# Fitting a helical minibinder to a cupin's strands and loops

A surface that mixes oily side chains, prolines, polar groups and exposed backbone poses an awkward chemical problem. A binder has to cover the nonpolar patches while replacing the hydrogen bonds that polar atoms lose when water leaves. Here that surface belonged to a bacterial cupin domain protein, and the binder had 82 residues.

Target sequence: MKFNAIHVDTHGETHFGDEEFHERELAMGPPPNPVGRLSDFGAVTSMSVISFPAGTEAPAHNAPQPYICIILSGVGEVATSDGHSRRFQAGELLFCNDLTGKGHVTRAITDLTLAFVNRLCR

Starting binder: NRPLTPEEEEDVAELKQFFYNAQGGLEKHEKKLAKKPGNKGIQMIVAQLKHERSASHKLASEIGGFTFEELLAAYEAYKAAQ

The two are predicted to dock like this:
């Protein structure tokens, strides 16, 4: 499974990129039962949900740990220090891995509700 | 007071680093908030970092018995070594 990510380079600039979680086939019984696909994100250490109104801008800040941000409702815009920006809407995921460097800016385009999912790397 | 397994030691090391990152971020953004106390975006960053710091501490405490005060002291040693 691929989705959007923020990475930091060796000069401290943040960039958009991709994050991929390995998928496995998940048999739901003997044929002709369906075969699903499972991406295992590992152990979740915590999850939080935050809502904030349209026009709220979180100025440049880092992710303190690698987390998955899920847009639950609304539209947000994220800007990386390299000058790029992208909009995200409900159903989209963003992996934030800019633990150091210049960070990223988040702005609520509409009222915005986000989930943050924290996990250990193992 | 049993020794931690190698896996628990890795988890604790990672959680301590997350705690340090959140604490360092709080020091930075609380200074910014003091200059702009009504700024909702900075308020949100501070609130999120406090949550992340608390989450890292609680799990480190569950695994290894670390108190919040011990993690703060470890953070200060970590910061001085940078």
């Amino acid at each position: 499974m691929k989705f959007n990510a923020i990475h930091v380079d060796t000069h401290g600039e943040t960039h958009f990129g991709d994050e991929e979680f390995h998928e496995r086939e998940l048999a739901m019984g003997p044929p002709p039962n369906p075969v699903g696909r499972l991406s295992d994100f590992g152990a979740v250490t915590s999850m939080s949900v935050i809502s904030f109104p349209a026009g709220t801008e979180a100025p440049a800040h880092n992710a303190p740990q690698p987390y998955i941000c899920i847009i639950l409702s609304g539209v947000g815009e994220v800007a990386t220090s390299d000058g790029h920006s992208r909009r995200f809407q409900a159903g989209e995921l963003l992996f934030c891995n800019d633990l150091t460097g210049k960070g990223h800016v988040t702005r609520a385009i509409t009222d915005l509700t986000l989930a943050f999912v924290n996990r250990l790397c193992r | 007071n049993r020794p931690l397994t190698p896996e628990e030691e890795e988890d604790v090391a990672e959680l301590k680093q997350f705690f340090y990152n959140a604490q360092g971020g709080l020091e930075k953004h609380e200074k910014k908030l003091a200059k702009k106390p009504g700024n909702k975006g900075i308020q949100m960053i501070v609130a999120q970092l406090k949550h992340e710091r608390s989450a890292s501490h609680k799990l480190a405490s569950e695994i290894g018995g670390f108190t919040f005060e011990e993690l703060l002291a470890a953070y200060e040693a970590y910061k001085a070594a940078q």

All structures and binding effects described here were computed, not observed in experiments. Each step was compared with the working design, the best variant up to that point. Mutations were always in the binder, and the residues they touched were the target's.

## Helix 1 and the target's tail

Step 1 tried Glu14→Asp + Phe18→Leu + Ala55→Thr. Glu14 had packed against target Leu120 and Cys121, hydrogen-bonding to the latter's backbone. Phe18 had covered Gln65 and Pro66, and Ala55 had grazed Ser46. The bottom line was much poorer predicted binding, with no reliable placement on the target. The smaller side chains at 14 and 18 may have fallen short of their partners.

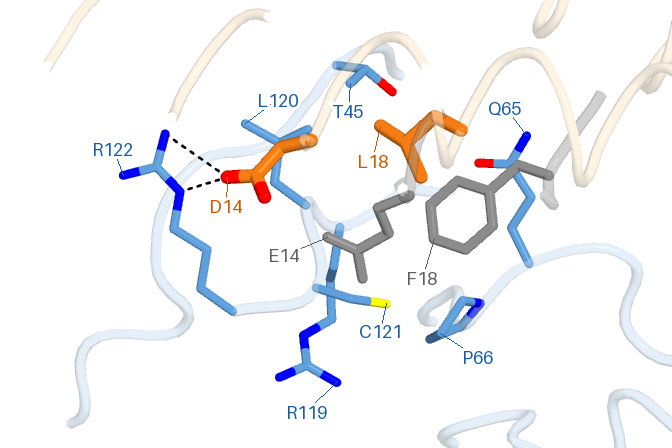
Phe18→Leu and Glu14→Asp near target Gln65, Pro66 and Cys121, with old side chains gray, new ones orange and target residues blue. Each close-up shows one of several predicted models, with close polar atoms joined by dashes; the text counts only contacts that most of the models share.

Step 2 combined Glu7→Arg + Glu14→Leu + Phe18→Ile, altering a salt bridge to target Arg122 and the same Cys121 and Pro66 contacts. The predicted outcome for target engagement was a large loss. No dependable complex emerged. Arginine might repel Arg122, and leucine's side chain cannot hydrogen-bond, but neither effect was isolated.

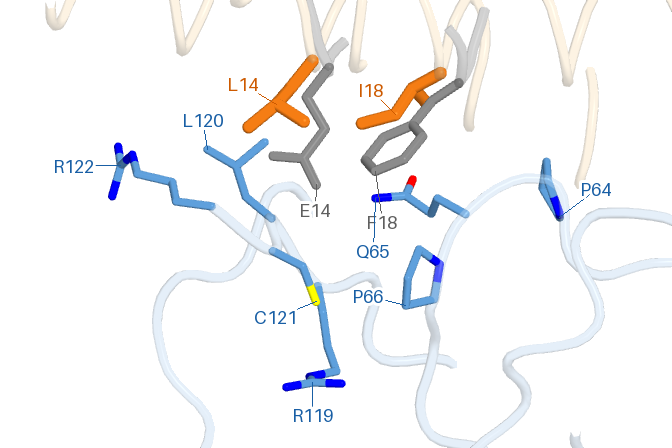
Phe18→Ile and Glu14→Leu beside target Gln65, Pro66, Leu120 and Cys121.

Step 3 made Phe18→Glu + Leu49→Met + Ala55→Tyr, at positions touching target Gln65 and Pro66, Pro64, and Ser46, respectively. Once assessed, this binder was predicted to underperform the working design. Glu18 hydrogen-bonded to Thr45 and, through its backbone, Gln65. Met49 kept Pro64 and Tyr55 leaned on Ser46, but binder Glu7 lost its salt bridge. The new polar contacts perhaps could not replace an aromatic ring over Pro66.

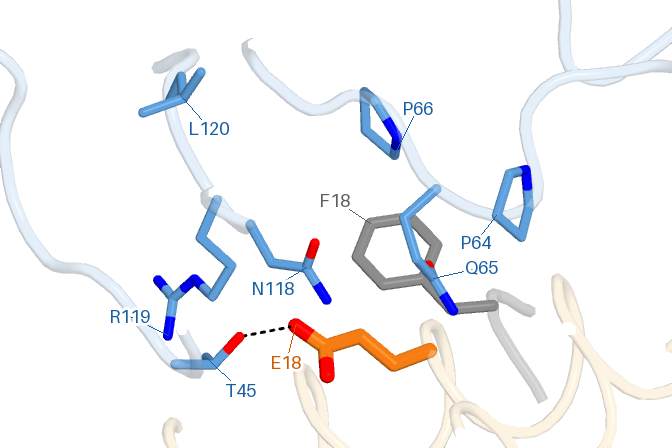
Phe18→Glu among target Thr45, Gln65 and Pro66.

## Both helices and the proline-rich loop

Step 4 introduced Asp11→Tyr + Ile45→Thr + Glu52→Asp. Asp11 had touched target Leu120 and paired with Arg122, while Ile45 had spanned Ala58, Pro59 and His61. Glu52 had rested on Pro64 and hydrogen-bonded to Gln65 and Asn118. On balance, predicted binding was essentially unaffected, and the starting design stayed. Tyr11 kept Leu120, Thr45 kept His61, and Asp52 kept Pro64 and Asn118. Binder Glu14 took over pairing with Arg122, possibly offsetting the bridges lost at 7 and 11.

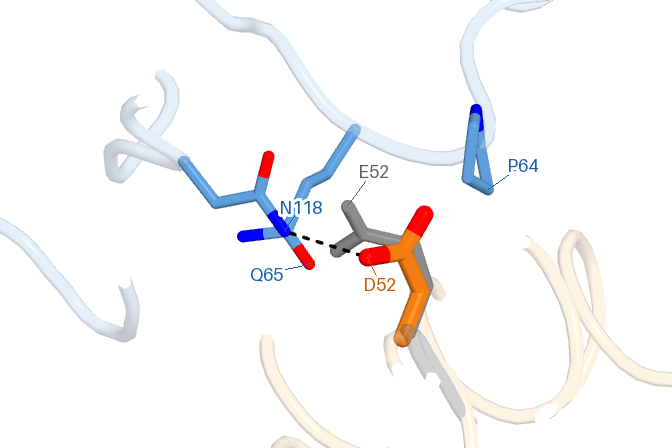
Glu52→Asp beside target Pro64, Gln65 and Asn118.

Step 5 tested Glu14→Gln + Ile45→Lys + Glu52→Leu, changing partners of target Cys121, His61 and Asn118. The modelled result for engagement was a steep loss, and the binder's position became uncertain. Likely costs included a charge in the nonpolar contact at 45 and the removal of hydrogen bonding at 52.

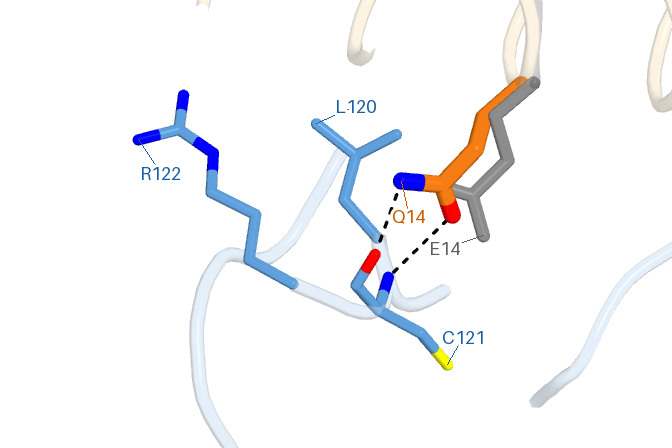
Glu14→Gln next to target Leu120, Cys121 and Arg122.

Step 6 brought Glu14→Phe + Ala22→Tyr + Ile45→Thr. Ala22 had only brushed target Pro64, while the other two had held Cys121 and the His61 loop. On assessment, the variant was expected to fall far behind the working design. It had no trustworthy docked structure. Since Thr45 had been tolerated in step 4, suspicion fell more on the two new rings.

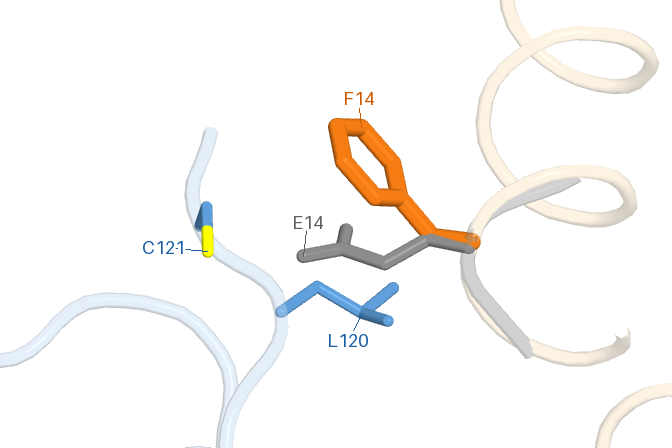
Glu14→Phe, overlaid on the earlier design's pose, near target Leu120 and Cys121.

Step 7 applied Phe18→Trp + Asn21→Trp + Ile45→Trp. Asn21 had touched target Pro64 and hydrogen-bonded to its backbone, with Phe18 on Pro66 and Ile45 by His61. The upshot was far poorer computed binding, without a well-defined complex. The tryptophans may have crowded the loop.

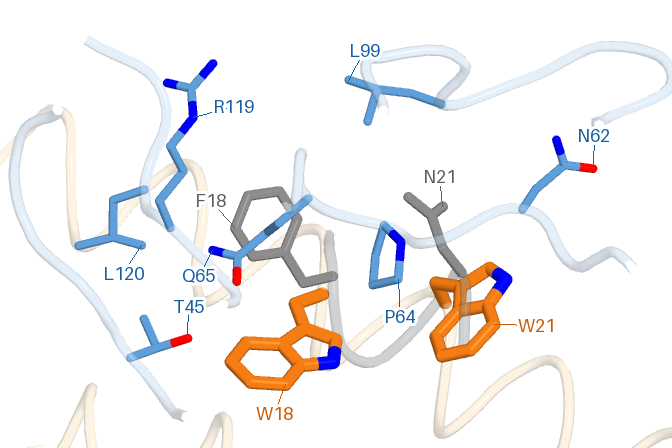
Phe18→Trp and Asn21→Trp around target Pro64, Gln65 and Leu99.

Step 8 used Ala22→Leu + His29→Gln + Ile45→Gln. Ala22 had skimmed target Pro64, and both His29 and Ile45 had pressed against His61. The predicted effect on engagement was a large loss. Leu22 reached Pro64, but Gln29 made no lasting contact and Gln45 only grazed the loop. Flexible amides apparently covered His61 poorly.

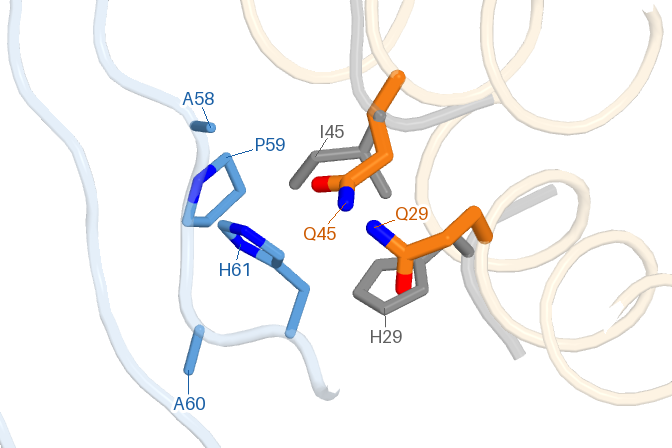
Ile45→Gln and His29→Gln along target Ala58, Pro59, Ala60 and His61.

## Helix 2, the strands and His61

Step 9 tried Leu15→Ile + Lys40→Arg + Met44→Arg. Leu15 had contacted target Leu120, Lys40 had brushed Thr56, and Met44 had lain against Phe52. When assessed, the binder was predicted to trail the working design badly. Its contacts could not be assigned with confidence, although charged arginine seemed a poor match for the oily patch around Phe52.

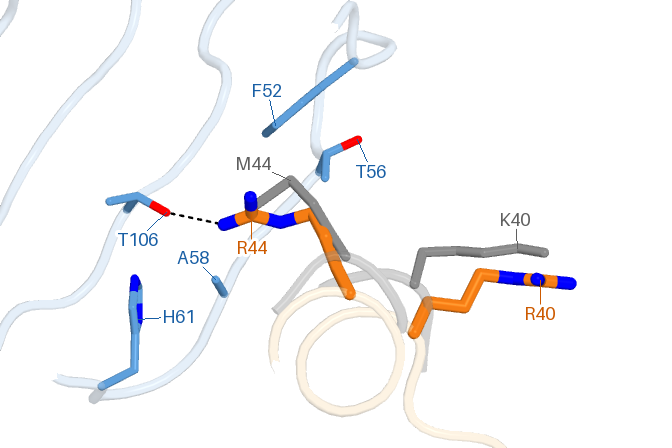
Met44→Arg and Lys40→Arg near target Phe52, Thr56 and Ala58.

Step 10 combined Ile45→Leu + Ser56→Asn + Lys58→Arg. Ile45 had covered target Ala58, Pro59 and His61, Ser56 had scarcely reached Gln65, and Lys58 had no regular partner. The bottom line was improved predicted binding, and all three mutations entered the working design. Leu45 settled on His61, Asn56 hydrogen-bonded to Gln65, and Arg58 remained unengaged. Binder Phe18 also gained contact with Leu120 and Cys121. The new hydrogen bond plausibly helped, though its contribution was not tested alone.

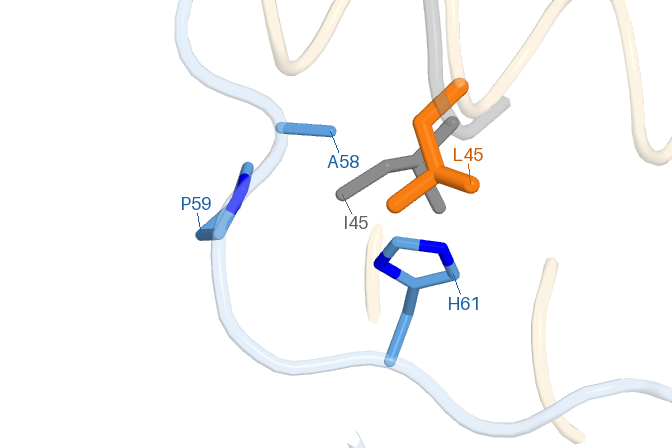
Ile45→Leu against target Ala58, Pro59 and His61.

Step 11 made His29→Ile + Gln48→Met + Glu52→Leu. His29 had met target His61, Gln48 had covered Ile50 and Phe116, and Glu52 by now only skimmed Pro64 and Asn118. The computed outcome for engagement was a severe loss, with no credible binding geometry. Leu52 also featured in step 5, hinting that this position needed a polar tip.

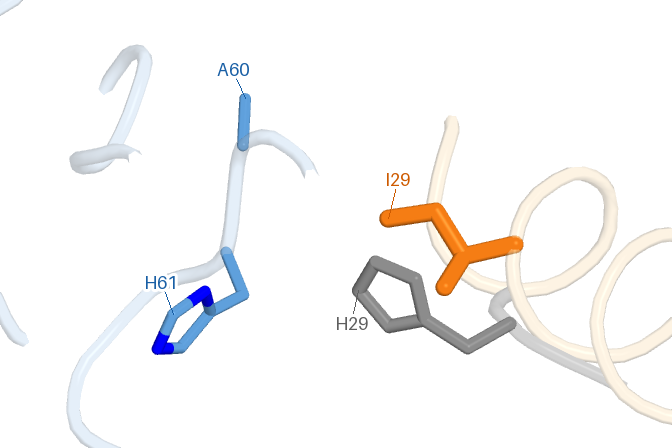
His29→Ile, overlaid on the earlier design's pose, beside target Ala60 and His61.

Step 12 tested Asn21→Gln + Met44→Trp + Leu45→Tyr, whose original residues contacted target Pro64, Phe52 and His61, respectively. The assessment put predicted binding far below the working design's. Trp44 spread across Ile50, Phe52, Ala58 and Phe116, and Tyr45 kept His61 while bonding to the Asn62 backbone. Gln21, however, lost the hydrogen bond to Pro64. That loss, or strain from the larger rings, may have outweighed the added contacts.

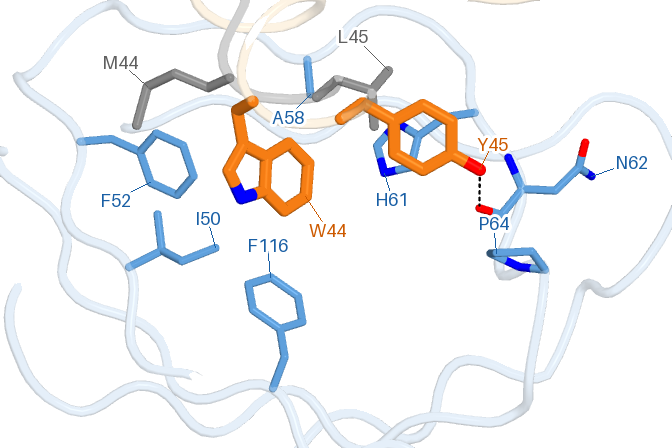
Met44→Trp and Leu45→Tyr among target Ile50, Phe52, His61 and Asn62.

## Asn118 and the edges of the site

Step 13 introduced Glu14→Gln + His29→Phe + Glu52→Gln. Glu14 had bonded to target Cys121, His29 had touched His61, and Glu52 had sat loosely by Pro64 and Asn118. The net result was stronger predicted binding, so all three were carried forward. Gln14 preserved the backbone hydrogen bond, Phe29 lay against His61, and Gln52 packed against Pro64 and Asn118, hydrogen-bonding to the latter. Neutral amides may have been cheaper to bury than carboxylates. Gln14's presence here suggested that its companions had caused the loss in step 5.

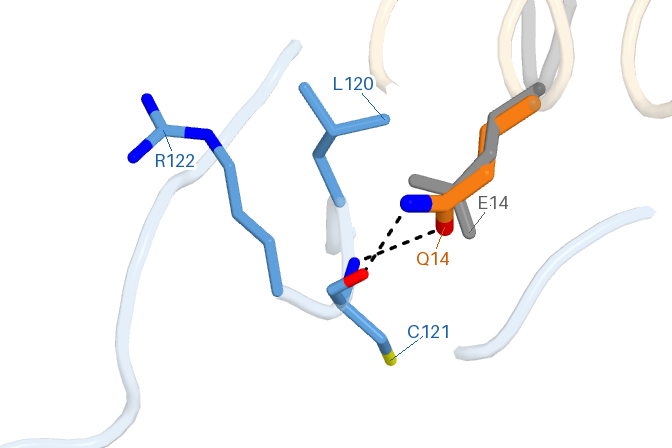
Glu14→Gln alongside target Leu120, Cys121 and Arg122.

Step 14 applied Gln14→Glu + Phe29→His + Gln52→Arg, revisiting those contacts with target Cys121, His61 and Asn118. The predicted outcome for engagement was little change, and the working design stood. Glu14 kept the backbone bond, His29 only brushed the loop, and Arg52 held Pro64 and Asn118 while reaching Tyr67. A hydrogen-bond donor at 52 may have mattered most, or arginine's extra reach may have offset the reversions.

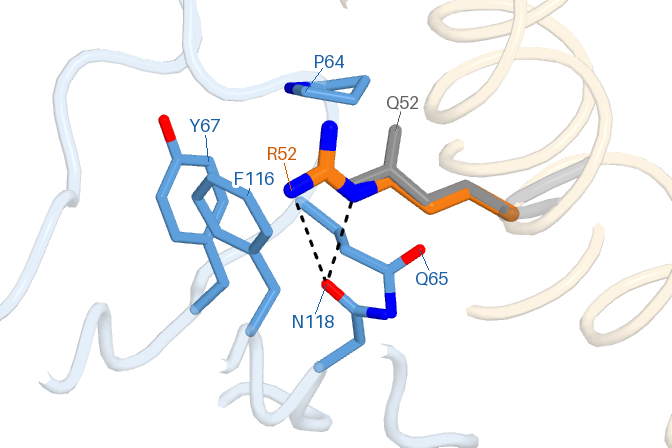
Gln52→Arg among target Pro64, Tyr67 and Asn118.

Step 15 brought Phe29→Trp + Ile42→Asp + Ala55→Asn. Phe29 had covered target His61, Ile42 had rested on Pro59, and Ala55 had grazed Thr45 and Ser46. Once assessed, the binder was expected to do far worse than the working design. Trp29 shifted to Pro59, which Asp42 hardly reached, and Asn55 met Ser46. Leaving His61 and placing a charge beside proline were both plausible costs.

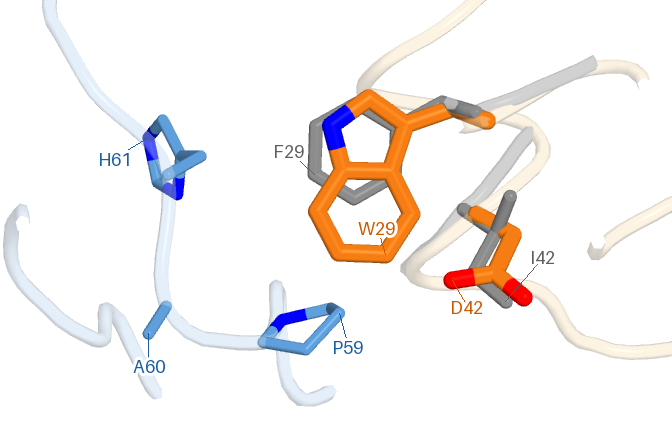
Phe29→Trp and Ile42→Asp near target Pro59, Ala60 and His61.

Step 16 tried Gln14→Trp + Asn39→Trp + His51→Gln. Gln14 had bonded to target Cys121, and Asn39, in a binder loop, had brushed Glu57. His51 had touched Ser48 and hydrogen-bonded to Ser46. The bottom line was much weaker predicted binding, with no convincing placement. Bulky rings and disrupted hydrogen bonds could both have contributed, but no reliable contacts showed which.

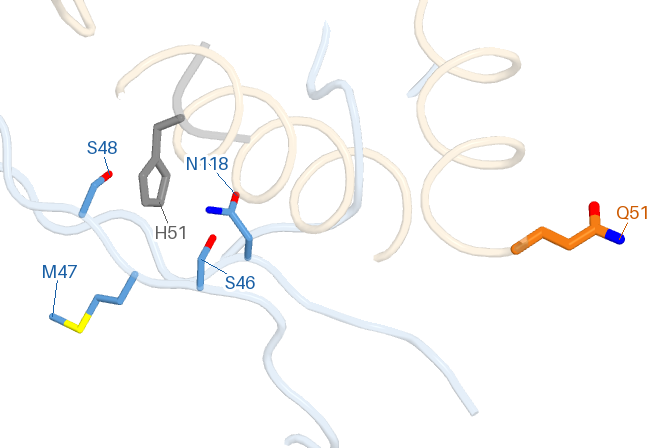
His51→Gln, overlaid on the earlier design's pose, beside target Ser46 and Ser48.

## The whole interface

The best design came from step 13 and was predicted to bind far better than the start. It carried Glu14→Gln + His29→Phe + Ile45→Leu + Glu52→Gln + Ser56→Asn + Lys58→Arg.

Final binder: NRPLTPEEEEDVAQLKQFFYNAQGGLEKFEKKLAKKPGNKGIQMLVAQLKHQRSANHRLASEIGGFTFEELLAAYEAYKAAQ

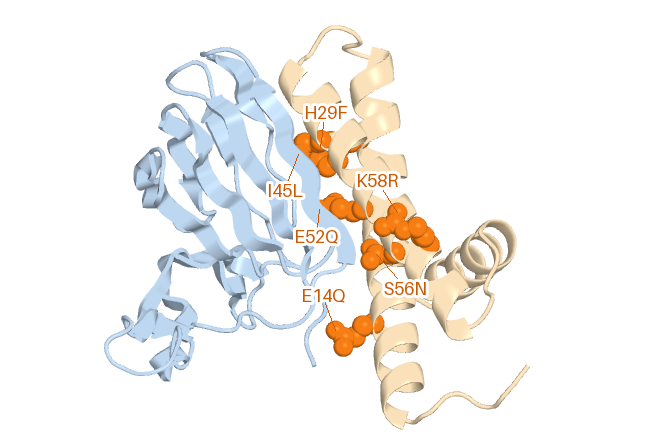
The final complex, with the target pale blue, the binder pale orange and side chains that differ from the start as orange spheres.

Because mutations came in groups, preferences at single positions remained inferences. The predictions favored moderately sized nonpolar side chains on the binder: Phe18 over target Pro66, Phe29 and Leu45 around His61, Ile42 on Pro59, Met44 on Ile50 and Phe52, and Leu49 on Pro64.

They also favored polar groups with suitable reach: Gln or Glu at 14 for the target's Cys121 backbone, Asn21 for the Pro64 backbone, Gln48 and His51 for the strand serines, Gln or Arg at 52 for Asn118, and Asn56 for Gln65. Acids at 7 and 11 paired with Arg122, though another acid could apparently stand in. The predictions disfavored variants with hydrophobic residues at 14 or 52, charges on the nonpolar contacts, or added tryptophans.